# Reading an antibody interface with thioredoxin

A tryptophan in a surface loop of bacterial thioredoxin offers a binder a broad, flat ring to cover. Around it lie neighbouring loops, parts of two helices and several charged side chains. Here, mutants of an antibody Fv are compared at that site.

Target sequence: MAENVLEFTDANFQSEVLEASEPVLVDFWAPWCGPCKMMMPTIEEIASDYSGRVRVGKLNTDENPGIASASSISAIPTVKLYKGGQVVETFVGVTPKERFAASLDSQL

Starting antibody: VH: EVQLVQSGAEVKKPGSSVKVSCKASGYDITESAIHWVRQAPGQGLEWIGEIALKYGYWNYNQKFKDRATLTVDKSTSTAYMELSSLRSEDTAVYYCARWGEDARRPSINIIWGQGTLVTVSS VL: DIQMTQSPSSVSASVGDRVTITCKASQGIRKSLAWYQQKPGKSPKLLIYAANNLQSGVPSRFSDSGSGTDFTLTISSLQPEDFATYFCQQIQDVPFTFGGGTKVEIK

Predicted structure:
């Protein structure tokens, strides 16, 4: 159950992420990636805690190679924080909730 | 180039344990997940579990959860699969496989070990 | 667990024939399916993942199609070196289950 966690794709990334008025946290993942799934509860908690203030979603890199390549994704999990259409922070690897929260708070 | 070299064939008695090794060369074994798969005679492939030491992550097929233990020794670049309480149905070729992302094209990339025959004689 | 049903279990074909192998997942796996070739006495070899990821060194006569639950592997013009057993595997969710295999025999 991924309430408040959006699905980002090659087709919707421009409008849902790059043109968003609020900060957008994007989780780059793949179904075969165990560490990506290990981090899923953390992403869900962030989405819930920041509902209405931050858009949070995930992008499957196997299904969306265009955005994955354009975002220079070379390892997963990777999380990128977008604000005003620009990447303001990148988190590579399994990242604790506190790290995401600190970054988001600094951007709000 | 990346290679996975497994330990040699073993013959075991029922009730004993086996520990199969899988040594990585050309690559740091901690940088990706190592998966274990077996193939019994006349049967298909069966996924046992995975371990990704860098992330402190492991997962087991529930069928094997109480009998299988996956470990990695980073100092020797070697993964291990230990299976306890062996039975004749555990006779199989056991494979290790490296699962990782291609850095330029994020997609799965799999390198297999050569396999280790474990025979559990009645 | 997601069950993978592979068919046929075997096929005899002549060089030059088109061979099609199918896998059906018990629940949707989008495109998270891998195809392997295994020759006698050898470890499996990844051929294709997710429809567009033909592995390096795999001939272009191998292709796949499908999404959701129904998937096919096609060998467009069978060659003598394609004698092998082929497996599908879903890699959507653990345990990453395999199909039962299809043995392709050259007539």
């Amino acid at each position: 159950m991924a309430e408040n966690v959006l699905e980002f794709t090659d087709a919707n990334f421009q409008s849902e992420v790059l043109e968003a008025s609020e900060p957008v946290l994007v989780d780059f993942w793949a179904p075969w990636c165990g560490p990506c799934k290990m981090m899923m509860p953390t992403i869900e908690e962030i989405a819930s805690d920041y509902s209405g203030r931050v858009r949070v979603g995930k992008l499957n890199t196997d299904e969306n190679p265009g955005i994955a390549s354009a975002s220079s994704i070379s390892a997963i999990p990777t999380v990128k924080l977008y604000k005003g259409g620009q990447v303001v922070e990148t988190f590579v690897g399994v990242t604790p909730k506190e790290r995401f929260a600190a970054s988001l708070d600094s951007q709000l | 180039e990346v290679q996975l070299v497994q330990s040699g064939a073993e013959v075991k008695k029922p009730g004993s344990s086996v520990k199969v090794s899988c040594k990585a060369s050309g690559y740091d074994i901690t940088e990706s997940a190592i998966h274990w798969v077996r193939q019994a005679p006349g049967q298909g492939l069966e996924w046992i579990g995975e371990i990704a030491l860098k992330y402190g992550y492991w997962n087991y097929n529930q069928k094997f959860k109480d009998r299988a233990t996956l470990t990695v020794d980073k100092s020797t670049s070697t993964a291990y699969m230990e299976l306890s309480s062996l039975r004749s149905e555990d006779t199989a070729v056991y494979y290790c496989a490296r699962w990782g992302e291609d850095a330029r094209r994020p997609s799965i990339n799999i390198i297999w070990g050569q396999g280790t025959l474990v025979t559990v004689s009645s | 667990d997601i069950q993978m049903t592979q068919s046929p279990s075997s096929v005899s074909a002549s060089v030059g024939d088109r061979v099609t192998i199918t896998c059906k997942a018990s629940q949707g796996i989008r495109k998270s399916l891998a195809w392997y070739q295994q020759k006698p006495g050898k470890s499996p070899k990844l051929l294709i993942y997710a429809a567009n990821n033909l592995q390096s060194g795999v001939p272009s006569r191998f292709s796949d199609s499908g999404s959701g639950t129904d998937f096919t592997l096609t060998i467009s013009s069978l060659q003598p070196e394609d004698f092998a057993t082929y497996f599908c595997q879903q890699i959507q969710d653990v345990p990453f289950t395999f199909g039962g295999g299809t043995k392709v025999e050259i007539k």

Structures and outcomes are computed, not measured: every verdict on binding is a prediction from a modelled interface. Antibody residues are marked heavy or light and numbered sequentially along each chain. Each mutant is made from, and compared with, the baseline, meaning the best design so far.

## Heavy Y57S

What happens when heavy Tyr57, in CDR-H2, becomes serine? The predicted loss is large. Tyrosine lies against target Gly34 and Met38, while the mutant cannot be placed reliably. Serine is probably too short to cover this stretch of helix.

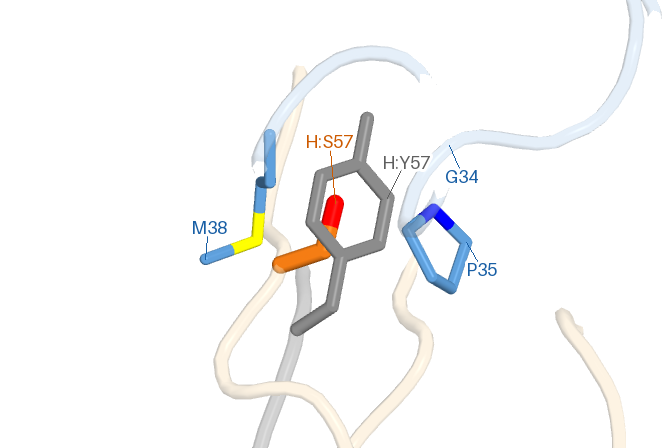
Heavy Y57S, with the old side chain gray, the new one orange, and target Gly34, Pro35 and Met38 blue. Here and below, any dashes link polar atoms that lie close in one sampled model; the text goes by what most predictions agree on, which may be fewer bonds.

## Heavy P106L

How does leucine fare in place of heavy Pro106, in CDR-H3? This mutant is a poorer predicted binder. Proline rests on target Thr61, and with leucine the binding arrangement becomes uncertain. Added bulk or a looser loop could be responsible.

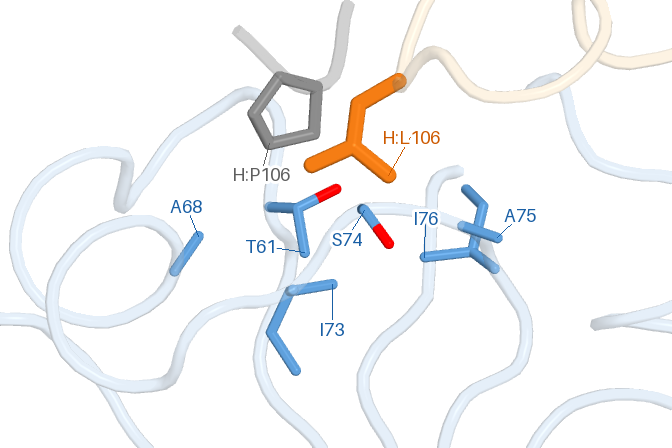
Heavy P106L near target Thr61, Ala68 and Ile73 to Ile76.

## Light F96E

What does glutamate do at light Phe96, in CDR-L3? It is predicted to impair binding. Phenylalanine only grazes target Pro31 and Trp32, yet the mutant yields no dependable model. A charge may be costly beside these nonpolar rings.

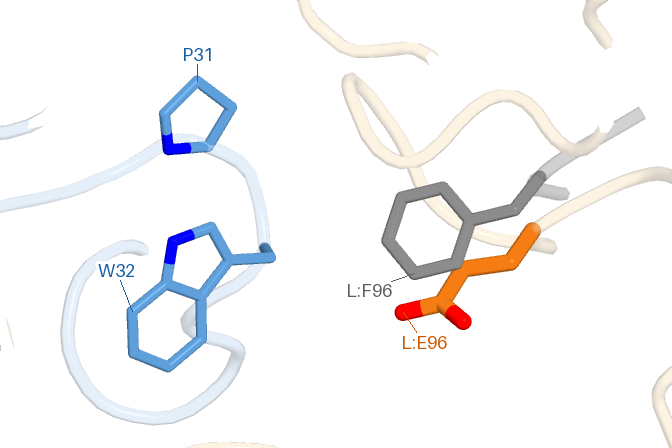
Light F96E beside target Pro31 and Trp32.

## Heavy P106M

What if heavy Pro106 becomes methionine? The modelled interface deteriorates sharply. Where proline meets target Thr61, methionine has no trustworthy placement. Together with leucine, this suggests that long side chains fit poorly here.

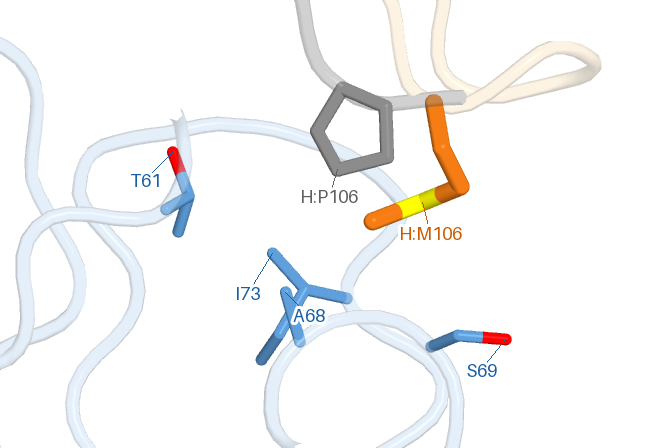
Heavy P106M with target Thr61, Ala68, Ser69 and Ile73.

## Light S32R

How does arginine compare with light Ser32, in CDR-L1? It makes a much poorer predicted binder. Serine just brushes target Pro31, and the mutant's position on the target is unresolved. There may be too little room for a long, charged side chain.

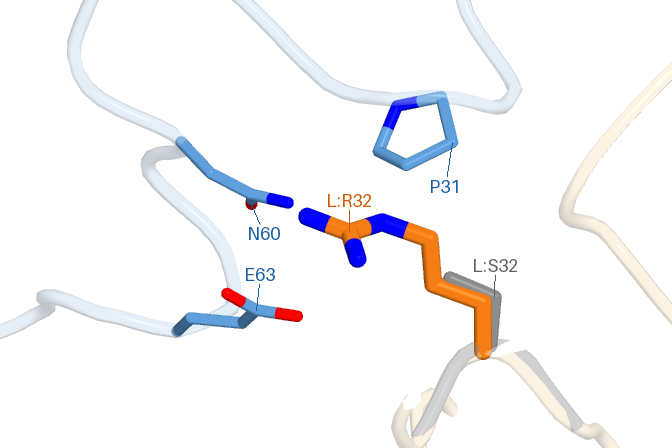
Light S32R, laid onto the baseline's pose, near target Pro31, Asn60 and Glu63.

## Heavy P106A

What comes of alanine at heavy Pro106? Predicted binding is about level, and proline stays. Contact with target Thr61 gives way to a faint touch on target Ile73. Since alanine is tolerated, size seems to matter more than proline's rigid ring.

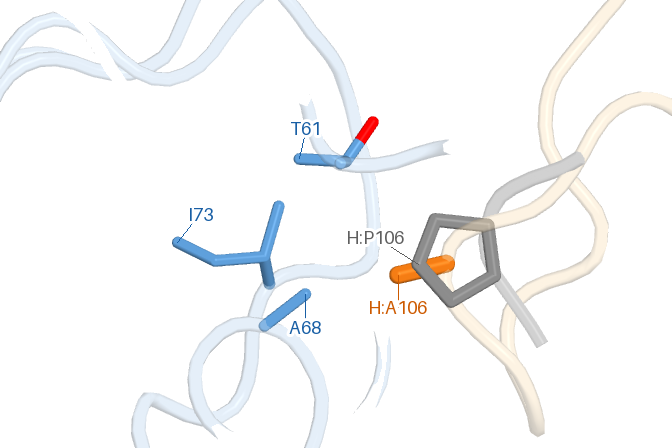
Heavy P106A among target Thr61, Ala68 and Ile73.

## Heavy Y57H

How does histidine serve in place of heavy Tyr57? It brings a large predicted loss. No convincing arrangement replaces tyrosine's fit against target Gly34 and Met38. A smaller, more polar ring is apparently not enough.

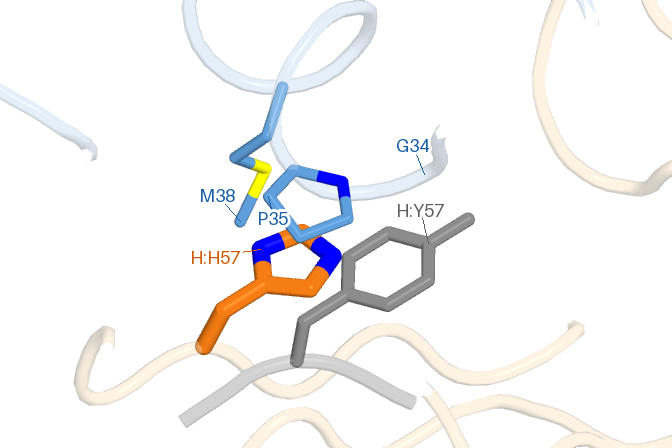
Heavy Y57H beside target Gly34, Pro35 and Met38.

## Heavy Y57R

What does arginine make of heavy position 57? It is predicted to impair binding severely. The mutant's contacts cannot be assigned with confidence. Arginine has reach, but its charged tip probably suits target Gly34 and Met38 less than tyrosine's aromatic face does.

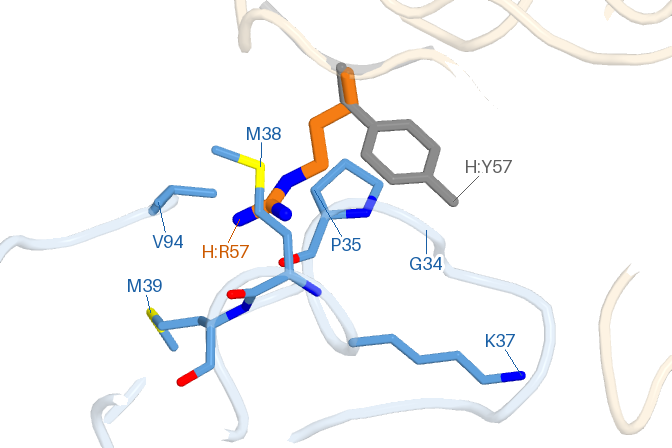
Heavy Y57R, laid onto the baseline's pose, with target residues including Gly34, Lys37 and Met38.

## Heavy A52Y

What follows when heavy Ala52, in CDR-H2, becomes tyrosine? The predicted gain is large, and this mutant becomes the baseline. Both side chains contact target Pro35. Aromatic rings stack well on proline, so tyrosine plausibly covers the same partner more fully than a methyl group can.

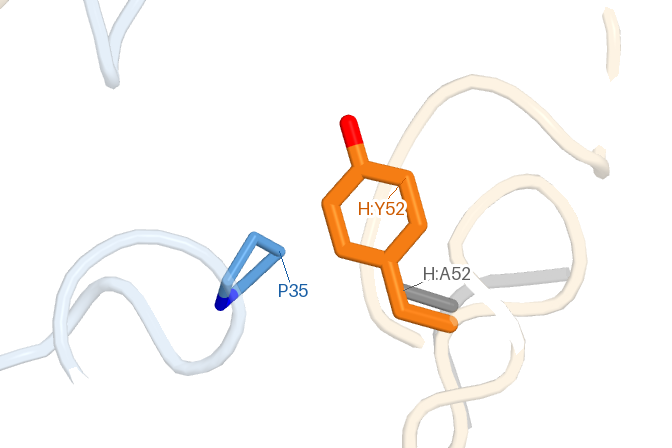
Heavy A52Y next to target Pro35.

## Light A50H

Does histidine at light Ala50, in CDR-L2, alter the prediction? Hardly at all, so alanine remains. Alanine touches target Asp62, whereas histidine finds no lasting partner. Light Ala51 takes over that contact, which may compensate.

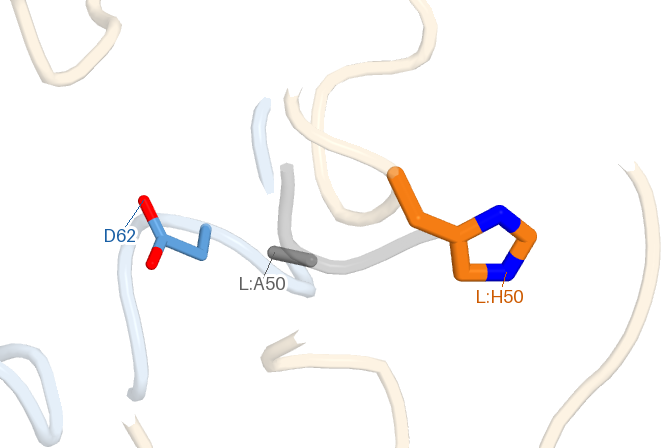
Light A50H near target Asp62.

## Light I91L

What if light Ile91, in CDR-L3, becomes leucine? The modelled interface improves, and the change joins heavy A52Y in the baseline. Both isomers sit against target Trp32, while light Ala50 draws back from target Asp62. Leucine's branching may suit the ring better, though the contacts alone do not explain the gain.

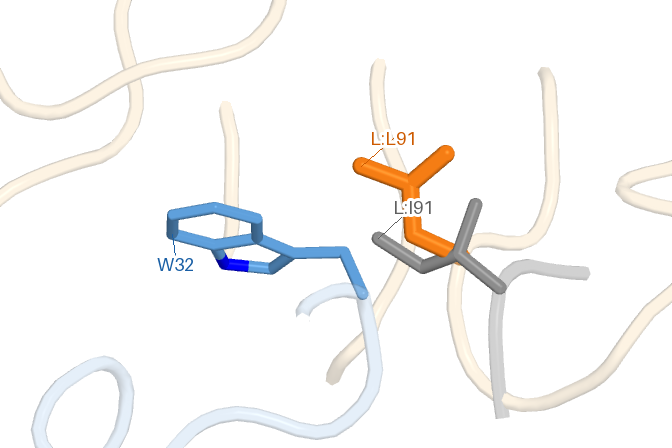
Light I91L beside target Trp32.

## Heavy I34M

How does methionine fare at heavy Ile34, in CDR-H1? Predicted binding holds steady, and the change is left out. Neither side chain keeps contact with the target, consistent with a position outside the interface.

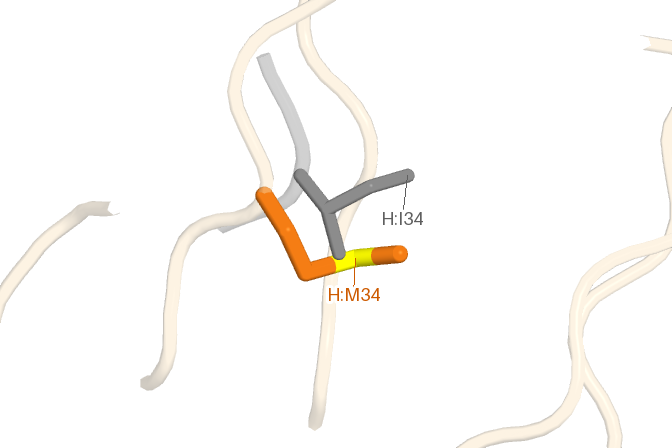
Heavy I34M, with no target residue close enough to draw.

## Heavy E101Y

What happens when heavy Glu101, in CDR-H3, becomes tyrosine? The mutant is a better predicted binder and becomes the baseline. Glutamate contacts target Trp32, Ser74 and Ala75 and hydrogen-bonds to the backbone of target Ile76. Tyrosine gives up that bond, keeps the other contacts and also lies against target Ile73 and Ile76. Meanwhile, heavy Ala103 reaches target Ser74. Broader nonpolar coverage appears to outweigh the lost bond.

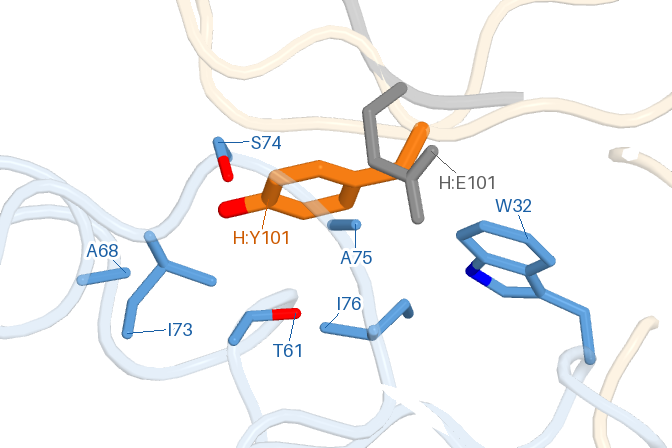
Heavy E101Y with target residues including Trp32 and Ile73 to Ile76.

## Heavy Y57R on the updated baseline

How does arginine at heavy Tyr57 behave in this background? It gives a predicted loss, and tyrosine stays. Arginine keeps contact with target Gly34 but loses target Met38. Heavy Tyr55 trades target Gly93 for Met38, and heavy Tyr101 gains a hydrogen bond to the backbone of target Ile73. These adjustments seem unable to replace the missing ring.

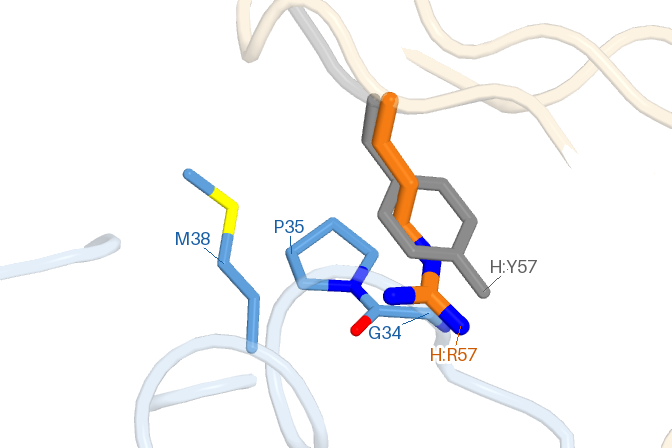
Heavy Y57R beside target Gly34, Pro35 and Met38.

## Heavy A103S

What does serine do at heavy Ala103, in CDR-H3? The modelled interface is about as good as before, so alanine is kept. Either residue meets target Ser74. Heavy Pro106 shifts from target Pro65 to Ala68, heavy Tyr55 adds target Met38, and heavy Tyr101 adds target Thr61. Extra contacts need not mean a predicted gain.

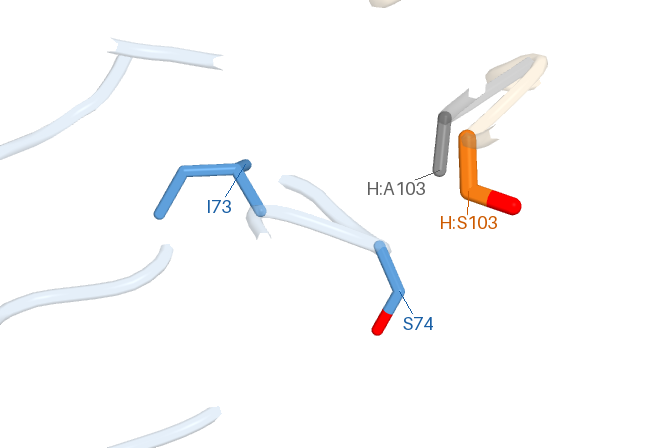
Heavy A103S near target Ile73 and Ser74.

## Heavy G100S

What if heavy Gly100, in CDR-H3, becomes serine? There is no clear predicted gain or loss, and the baseline stands. Both residues merely skim target Trp32, although heavy Tyr101 picks up target Thr61. A small side chain seems to fit without contributing much.

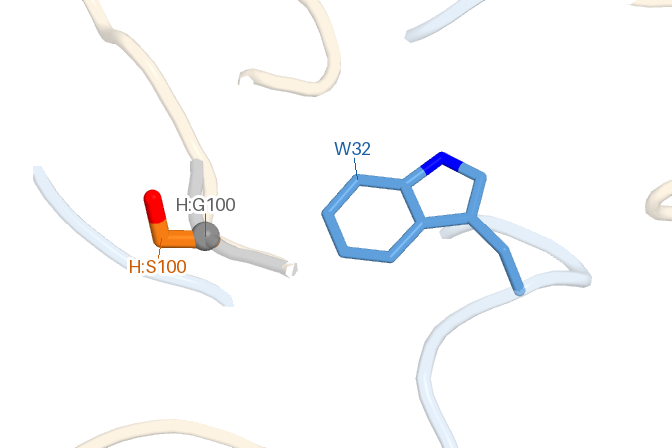
Heavy G100S next to target Trp32.

## Light Y49N

How does asparagine compare with light Tyr49, in the framework? The two are predicted to bind similarly, and tyrosine is retained. It touches target Trp32 and Asp62 and hydrogen-bonds to the latter, while asparagine holds neither. Light Leu91 also loses its packing against target Trp32. Heavy Tyr101 may offset this by contacting target Thr61 and hydrogen-bonding to the backbone of target Ile73.

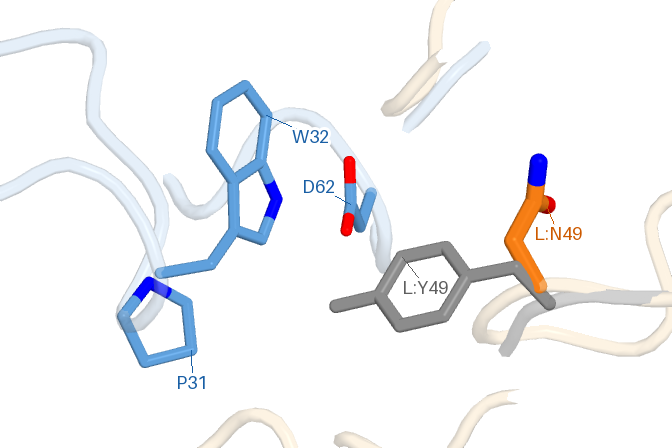
Light Y49N with target Pro31, Trp32 and Asp62.

## Light A50R

What comes of arginine at light Ala50? Predicted binding is essentially unchanged, so the change is not adopted. Alanine now scarcely reaches target Asp62, whereas arginine hydrogen-bonds to that residue's backbone and rests against both it and target Glu63. The cost of desolvating and ordering arginine may cancel the benefit of meeting this acidic patch.

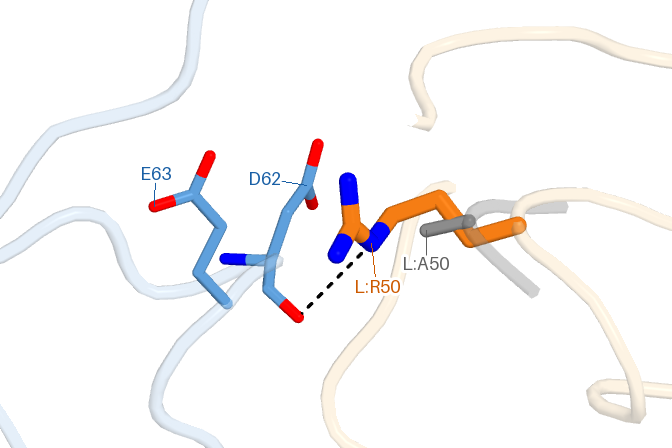
Light A50R beside target Asp62 and Glu63.

## Heavy A52Y/E101Y with light I91L

Which design ranks highest overall? The one carrying heavy A52Y/E101Y and light I91L is a far better predicted binder than the start, and its interface is modelled with confidence.

Its sequence: VH: EVQLVQSGAEVKKPGSSVKVSCKASGYDITESAIHWVRQAPGQGLEWIGEIYLKYGYWNYNQKFKDRATLTVDKSTSTAYMELSSLRSEDTAVYYCARWGYDARRPSINIIWGQGTLVTVSS VL: DIQMTQSPSSVSASVGDRVTITCKASQGIRKSLAWYQQKPGKSPKLLIYAANNLQSGVPSRFSDSGSGTDFTLTISSLQPEDFATYFCQQLQDVPFTFGGGTKVEIK

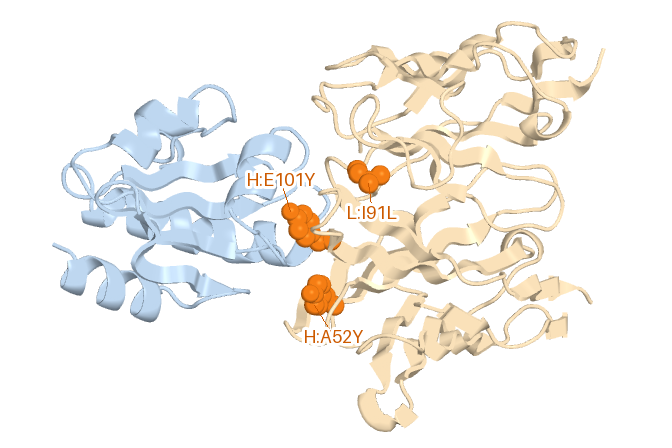
The whole complex, with the target pale blue, the antibody pale orange, and the side chains of heavy A52Y/E101Y and light I91L as orange spheres.

## What does this target want from a binder?

The predictions favor aromatic and nonpolar side chains around target Trp32, supplied by heavy Trp99, Tyr101 and Ile108 and light Tyr49, Leu91 and Phe96. Leucine is preferred to isoleucine at light 91. At heavy 101, tyrosine is preferred to glutamate and spans the target loop from Ile73 to Ile76.

They also favor tyrosines along the adjacent helix, with heavy Tyr52 and Tyr55 on target Pro35 and heavy Tyr57 on target Gly34 and Met38. Modelled salt bridges join light Arg30 to target Glu7 and Glu63, and light Asp93 to target Lys37, though no mutant tests them.

Heavy 106 fares best when compact, as proline or alanine. The predictions disfavor leucine or methionine there, along with serine, histidine or arginine at heavy 57, glutamate at light 96 and arginine at light 32. Changes facing target Asp62 make little difference, while the predicted gains come at positions facing target Trp32 and Pro35.